The target is the acyl carrier protein of Methylobacterium, with the sequence: MTEGAFLDELGTILDQPGPLARGQSLGAIETFDSLGILNIMALYDTLGLEVDPQRIAGAATTDDLIALAGAKLQA

The starting binder is a nanobody, numbered sequentially along its chain: QVQLQESGGGLVQPGGSLRLSCAASGGLTFSGVTSWVRQAPGEGREWVSSIIWRSGATVYADSVKGRFTIARDNVKNTLYLLMDSLKSDDTAVYYCAKGRLVRSVSGVQHWGQGTQVTVSS

In silico complex, binder last:
């Protein structure tokens, strides 16, 4: 999965009008709540990763979420 | 080819219990969001419960919370729904689903064939 596709999936998960951008603040996104975090956790699961929901909740920007996926994402 | 197959449905009295199973096959493995969804006669599909496969994190609809338990067995590649304290309102066809979103029937990638659960005195 590319970083662009990952940002597109995040937009879908968080019910946003389109894909999220690199460096976008998550704190301004109201749907970045407990349900949104569970759905993001499930996105990592599809990549073969088990990411602690506390690490997801601690992300400030979309770049932080990309970093949590590590080598599973392509540029 | 059928890649998700439910079983374990049947007729049960109110207060009774059933265990539903869903087996994945044909190269399909469970990952991400896996869910039970039900459809009563003349109704739309209603999300029942989800599990995030690797973590085991579970979510339930308020209508079944405390009565139903979703579980997975990674070795058998099987999803379960343990249903206790069944009520007539639980009568429906129960579907196994592999999708993207917790608490949603949107974006389901694979649906099972369904198994009938009937709760009647």
């Amino acid at each position: 999965m590319t970083e662009g596709a990952f940002l597109d999936e995040l937009g879908t998960i968080l019910d946003q009008p389109g894909p999220l951008a690199r460096g976008q603040s998550l704190g301004a996104i109201e749907t970045f709540d407990s349900l949104g975090i569970l759905n993001i956790m499930a996105l990592y699961d599809t990549l073969g990763l088990e990411v602690d929901p506390q690490r997801i909740a601690g992300a400030a920007t979309t770049d932080d979420l990309i970093a949590l996926a590590g080598a599973k994402l392509q540029a | 080819q059928v890649q998700l197959q439910e079983s374990g449905g049947g007729l049960v009295q109110p207060g009774g219990s059933l265990r539903l199973s869903c087996a994945a096959s044909g190269g399909l493995t469970f990952s991400g969001v896996t869910s039970w969804v039900r459809q009563a006669p003349g109704e739309g599909r209603e999300w029942v419960s989800s599990i995030i496969w690797r973590s085991g994190a579970t979510v339930y609809a308020d209508s079944v919370k405390g009565r139903f338990t979703i579980a997975r067995d990674n070795v058998k590649n099987t999803l379960y729904l343990l249903m206790d304290s069944l009520k007539s309102d639980d009568t429906a066809v129960y579907y196994c689903a592999k999708g993207r979103l917790v608490r949603s029937v949107s974006g389901v990638q694979h649906w099972g064939q369904g198994t009938q659960v009937t709760v009647s005195s």

All structures and outcomes are computed predictions, with no laboratory measurement behind them.

The first variant carries Leu101Asn in the binder's CDR3, where leucine rests against the target's helical residues Ile13 and Asn39. The model estimates that binding is essentially unchanged, and the starting design remains the reference. Asparagine keeps the contact with Asn39 but loses Ile13, which suggests that leucine's hydrophobic contact there contributes little.

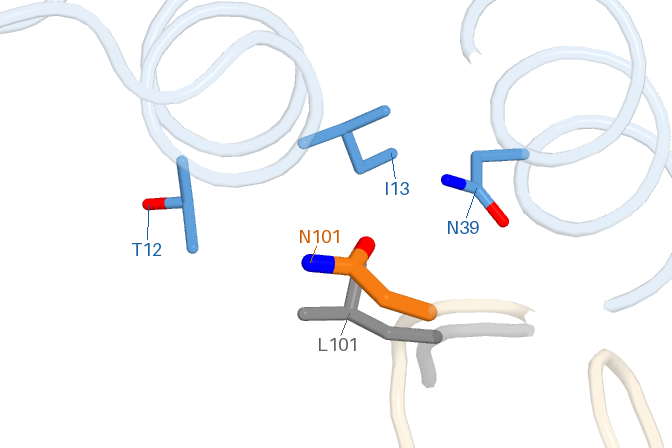
Leu101Asn is shown with the old side chain in gray, the new one in orange, and target residues Thr12, Ile13 and Asn39 in blue. Each close-up shows one of several predicted models, with close polar atoms joined by dashes; some don't hold up in repeat predictions, and the text doesn't count them.

Leu101Arg replaces the same leucine with a long, positively charged side chain. This mutation raises predicted affinity, and the variant becomes the reference. Arginine retains both of leucine's contacts and adds a salt bridge to the target's Asp15. Its aliphatic stem probably stands in for leucine while its tip exploits the nearby negative charge.

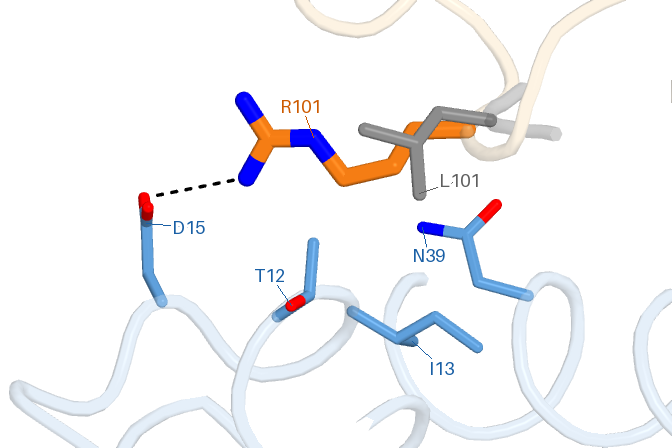
Leu101Arg is shown beside target residues Thr12, Ile13, Asp15 and Asn39.

Val102Ala shortens the next CDR3 residue, which touches the target's Leu35 and hydrogen-bonds through its backbone to Asn39. Next to the reference, the variant is predicted to bind worse. The backbone bond survives, but the Leu35 contact disappears. Binder residues Val33 and Val59 settle against the target's Ala42 and Leu38, respectively, apparently without compensating for the smaller side chain.

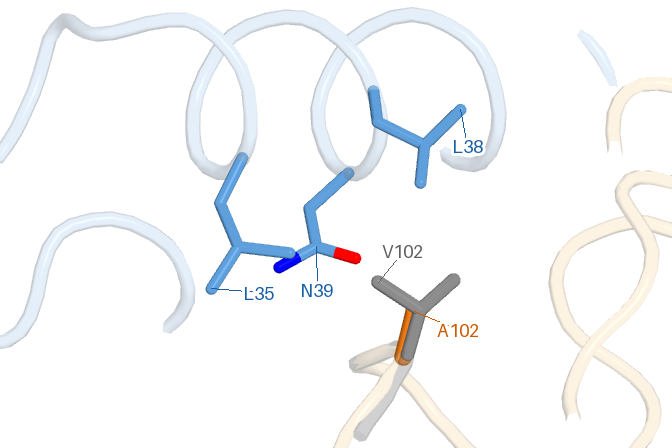
Val102Ala is shown with target residues Leu35, Leu38 and Asn39.

Thr34Ala/Arg101Tyr alters both a CDR1 threonine with no stable target contact and the arginine that engages the target's Ile13, Asp15 and Asn39. The double change helps modelled binding, and both mutations pass into the new reference. Tyr101 gives up the salt bridge, keeps Ile13 and Asn39, and both lies against and hydrogen-bonds to the target's Glu9. Ala34 makes no lasting contact, although the binder's Ser31 gains a hydrogen bond to the target's Asp45 backbone. An aromatic ring with a polar tip plausibly suits this mixed surface, but the gain cannot be assigned to either mutation alone.

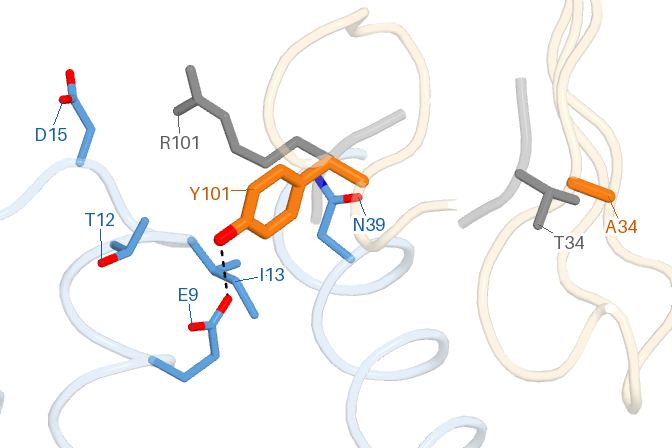
Thr34Ala/Arg101Tyr is shown with target residues Glu9, Thr12, Ile13, Asp15 and Asn39.

Val59Phe enlarges a CDR2 residue that only grazes the target's Leu38. The model estimates that binding is greatly diminished. Phenylalanine does pack against Leu38, but the binder's Ile52 loses its own contact with that residue, and the hydrogen bonds from Ser31 and Tyr101 to the target disappear. The ring may be crowding a patch that Ile52 already serves.

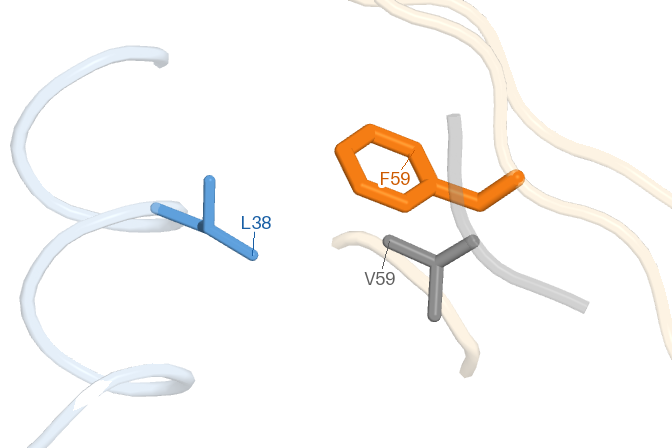
Val59Phe is shown next to target residue Leu38.

Ile52Leu moves a methyl branch in the CDR2 residue that lies across the target's helical Leu38, Met41, Ala42 and Asp45. Its effect is to lower predicted affinity. Leucine keeps the three hydrophobic contacts but loses Asp45, and the binder's Ser31, Gly32 and Arg54 each lose a hydrogen bond to that aspartate. New contacts form elsewhere, from binder Trp47 to target Leu35 and from binder Val59 to target Ser34 and Leu35. Isoleucine's particular shape therefore seems to help seat the loops around Asp45.

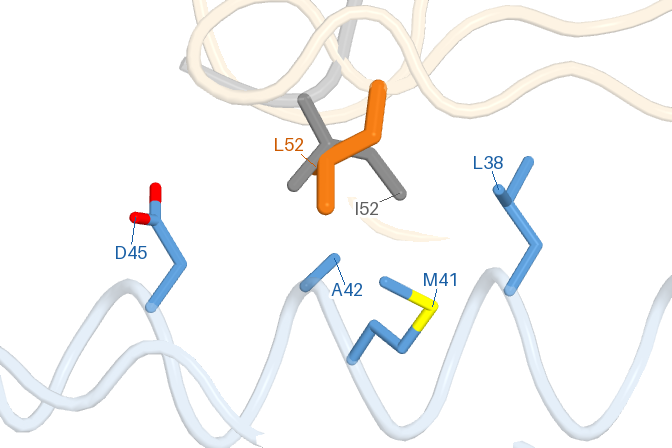
Ile52Leu is shown against target residues Leu38, Met41, Ala42 and Asp45.

Val33Pro places proline in CDR1, where valine lightly brushes the target's Ala42. Compared with the reference, this variant is expected to bind far worse. Proline sits more closely on Ala42, but the target's Asp45 loses its salt bridge with Arg54 and its hydrogen bond with Ser31. The binder's Tyr101 also moves its packing from Glu9 to Thr12. Proline's constrained backbone may distort the loop enough to disturb its neighbours.

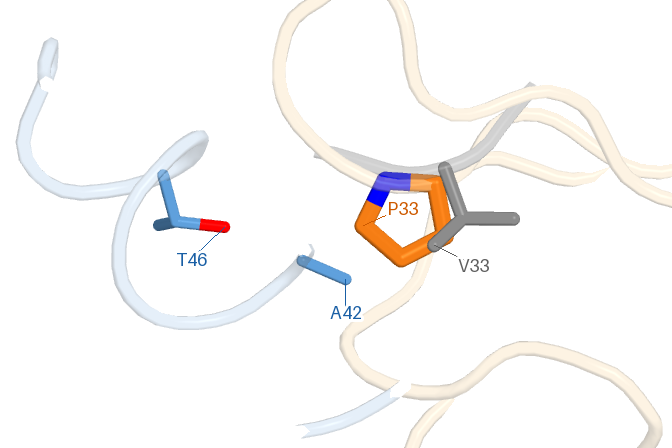
Val33Pro is shown near target residues Ala42 and Thr46.

Arg100Gly/Tyr101Glu changes two CDR3 residues that engage the target's Glu9, the arginine through a salt bridge and the tyrosine through packing and a hydrogen bond. Together, the mutations hurt predicted binding. Gly100 has no persistent contact and Glu101 touches only Asn39. The binder's Val102 gains packing against Leu35 and Asn39, while Ser31 loses its hydrogen bond. Removing a positive charge and adding a negative one near Glu9 is probably unfavourable, though the two effects cannot be separated.

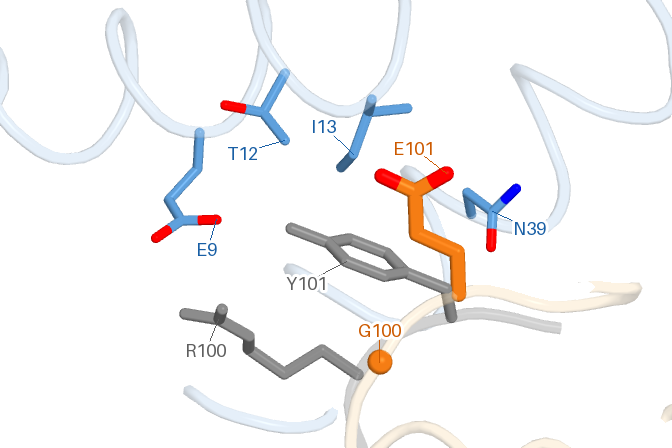
Arg100Gly/Tyr101Glu is shown with target residues Glu9, Thr12, Ile13 and Asn39.

Tyr101Gly removes the side chain that spans the target's Glu9, Ile13 and Asn39. By the model's estimate, binding falls sharply. The variant cannot be placed reliably on the target, so its contacts are unknown. Loss of the ring's packing and hydrogen bond, together with a more flexible CDR3, is a reasonable explanation.

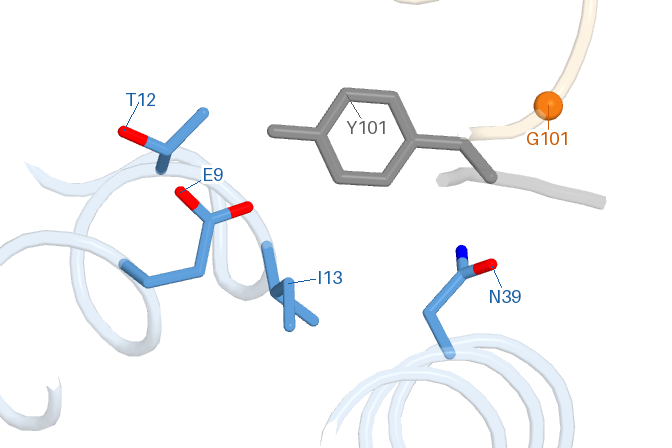
Tyr101Gly is laid onto the reference pose, with target residues Glu9, Thr12, Ile13 and Asn39.

Gly32Glu adds an acidic side chain to a CDR1 position whose backbone hydrogen-bonds to the target's Asp45. The result is a much lower computed affinity. Glu32 finds no steady partner and the binder shifts, bringing its Trp47 and Val59 onto the target's Ser34, Leu35 and Leu38 patch. The binder's Ser31 and Arg54 each lose a hydrogen bond to Asp45, and Arg54 also leaves Gly48. Either added bulk or repulsion from Asp45 could be responsible.

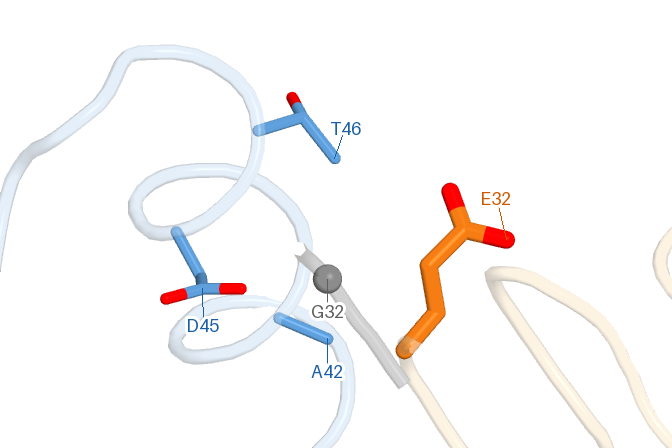
Gly32Glu is shown beside target residues Ala42, Asp45 and Thr46.

Arg54Gln replaces a CDR2 arginine that lies against the target's Asp45 and loop residue Gly48, holding the aspartate through a salt bridge and hydrogen bonds. Relative to the reference, the variant is predicted to bind much more weakly. No dependable arrangement of the complex emerges. Glutamine is shorter and uncharged, so it presumably cannot reproduce arginine's hold on Asp45.

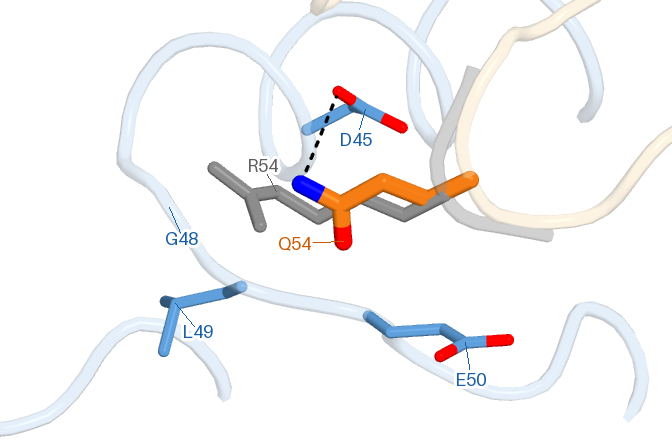
Arg54Gln is shown with target residues Asp45, Gly48, Leu49 and Glu50.

Val102Ile adds one carbon to the CDR3 valine, whose only steady contact in the current reference is its backbone hydrogen bond to the target's Asn39. The change severely hurts modelled binding. Isoleucine keeps that bond and reaches the target's Leu35 and Leu38. However, the binder loses the Arg54 salt bridge, the Ser31 hydrogen bond and the packing of Tyr101 against Glu9. Accommodating the larger residue appears to compromise the fit elsewhere.

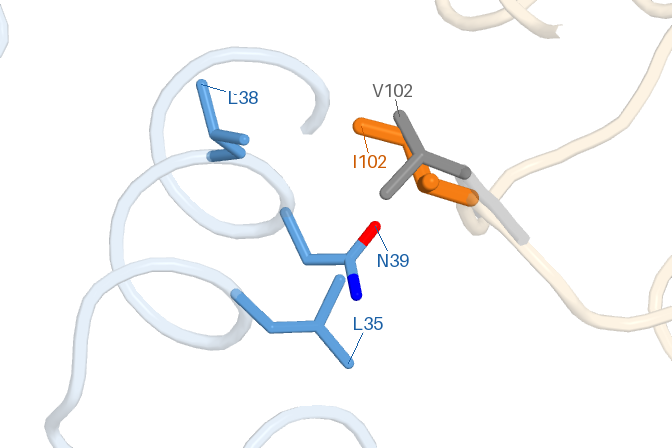
Val102Ile is shown against target residues Leu35, Leu38 and Asn39.

Gly32His puts a largely neutral ring on the CDR1 position whose backbone bonds to the target's Asp45. The model estimates a large loss of binding. Histidine merely skims the target's Thr46, and hydrogen bonds to Asp45 are lost from binder positions 31, 32 and 54. Trp47 and Val59 make the same new contacts as in Gly32Glu. Since acidic and neutral replacements fare similarly, limited room or a backbone shape that favours glycine is a likelier cause than charge alone.

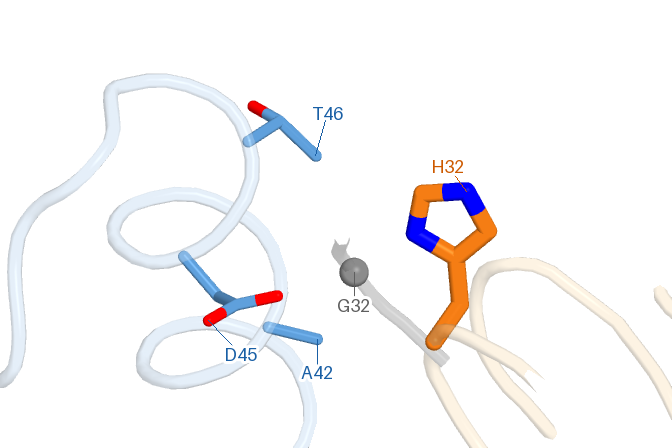
Gly32His is shown near target residues Ala42, Asp45 and Thr46.

Val102Phe introduces an aromatic ring where the CDR3 backbone meets the target's Asn39. This lowers predicted affinity. Phenylalanine preserves the backbone bond and touches Leu35, but the binder changes position. Its Trp47 and Val59 gain contacts around Leu35, while its Ser31, Gly32 and Arg54 lose hydrogen bonds to Asp45. With alanine, isoleucine and phenylalanine all disfavoured, the site seems to suit valine's shape, although the penalty does not simply follow size.

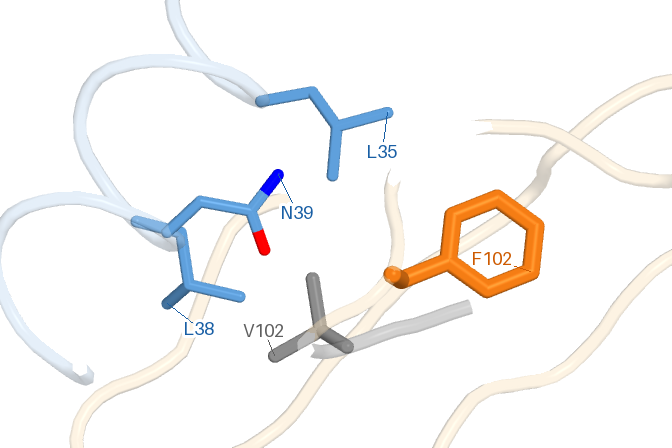
Val102Phe is shown beside target residues Leu35, Leu38 and Asn39.

Val33Leu/Arg103Leu alters the CDR1 valine at the edge of the target's Ala42 and a CDR3 arginine that rests on its Leu35. Set against the reference, the variant is expected to bind far worse. Its placement is too uncertain for contacts to explain the result. Crowding at position 33 and loss of the long, charged side chain at 103 are both possible causes.

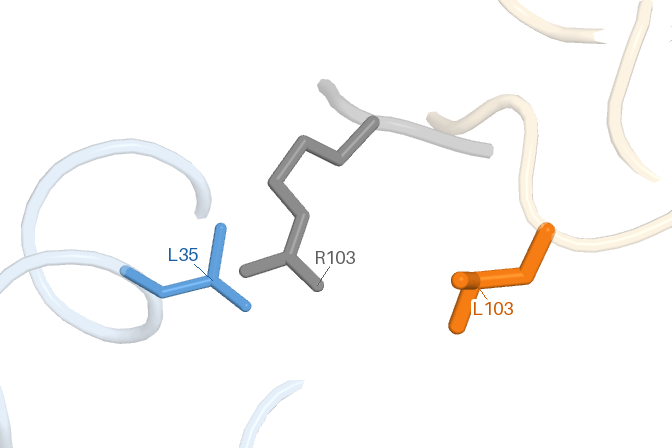
Arg103Leu is shown with target residue Leu35, with the variant laid onto the reference pose.

Ile52Arg introduces a charge where the CDR2 isoleucine covers the target's Leu38, Met41, Ala42 and Asp45. The change strongly impairs predicted binding, and the model settles on no convincing complex. Although Asp45 offers a potential partner, most of this patch is hydrophobic, and burying a long, charged side chain there is probably costly.

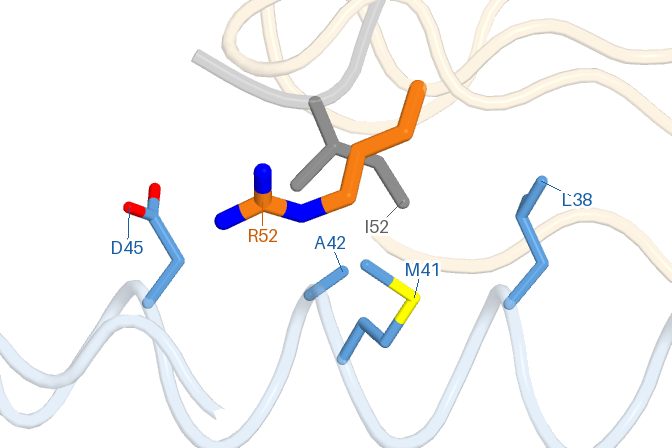
Ile52Arg is shown with target residues Leu38, Met41, Ala42 and Asp45.

Val33Ala trims the CDR1 valine that makes marginal contact with the target's Ala42. The model estimates that binding improves, and this variant becomes the reference. Alanine likewise scarcely reaches Ala42, while the binder loses the Ser31 hydrogen bond and the packing of Tyr101 against Glu9, so the contacts do not explain the gain. A smaller residue may let CDR1 sit with less strain. The result also suggests that losing those two interactions is not in itself what weakens other variants.

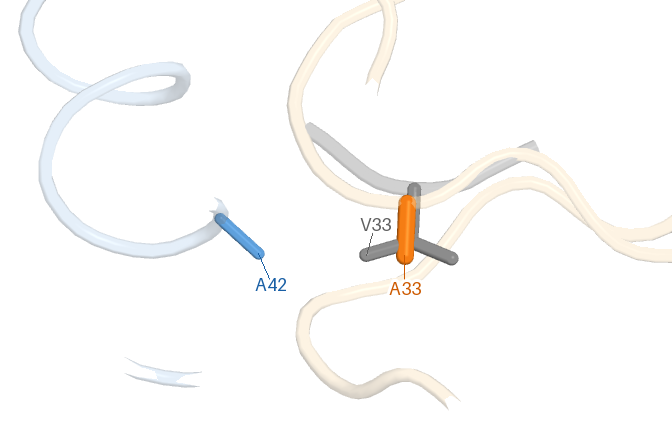
Val33Ala is shown next to target residue Ala42.

The best design overall carries Val33Ala/Thr34Ala/Leu101Tyr. It is predicted to bind far better than the starting nanobody, with moderate confidence in the modelled interface. Its sequence is: QVQLQESGGGLVQPGGSLRLSCAASGGLTFSGAASWVRQAPGEGREWVSSIIWRSGATVYADSVKGRFTIARDNVKNTLYLLMDSLKSDDTAVYYCAKGRYVRSVSGVQHWGQGTQVTVSS

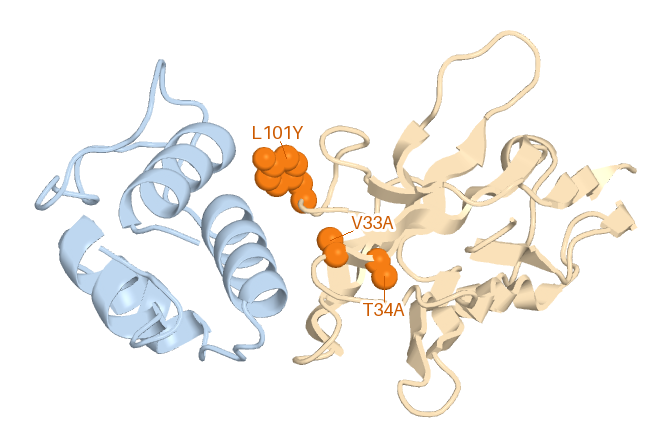
The final complex is shown with the target in pale blue, the binder in pale orange, and side chains that differ from the start as orange spheres.

Taken together, the predictions favour a binder that holds the target's Asp45 and covers the hydrophobic helix face beside it. On the binder, this calls for glycine at 32 with its backbone hydrogen bond, arginine at 54 for its salt bridge and hydrogen bonds, and isoleucine at 52 to fit across Leu38, Met41 and Ala42. In CDR3, they favour valine at 102, with its backbone bonded to the target's Asn39, and a large, polar-tipped residue at 101 that covers Ile13 and Asn39 while reaching an acidic partner. Arginine serves there, and tyrosine, accompanied by Ala34, serves better. A small alanine is preferred at binder position 33. The binder's Ser55 and Arg103 touch Glu50 and Leu35, respectively, but their individual importance is untested.

The predictions disfavour bulky residues at binder positions 32 and 59, proline at 33, leucine or arginine at 52, glutamine at 54, glycine at 101 and resizing at 102, and probably also a more acidic CDR3 near the target's Glu9. Extra hydrophobic contact around the target's Leu35 and Leu38 consistently accompanies weaker predicted binding when it comes at the expense of the hold on Asp45.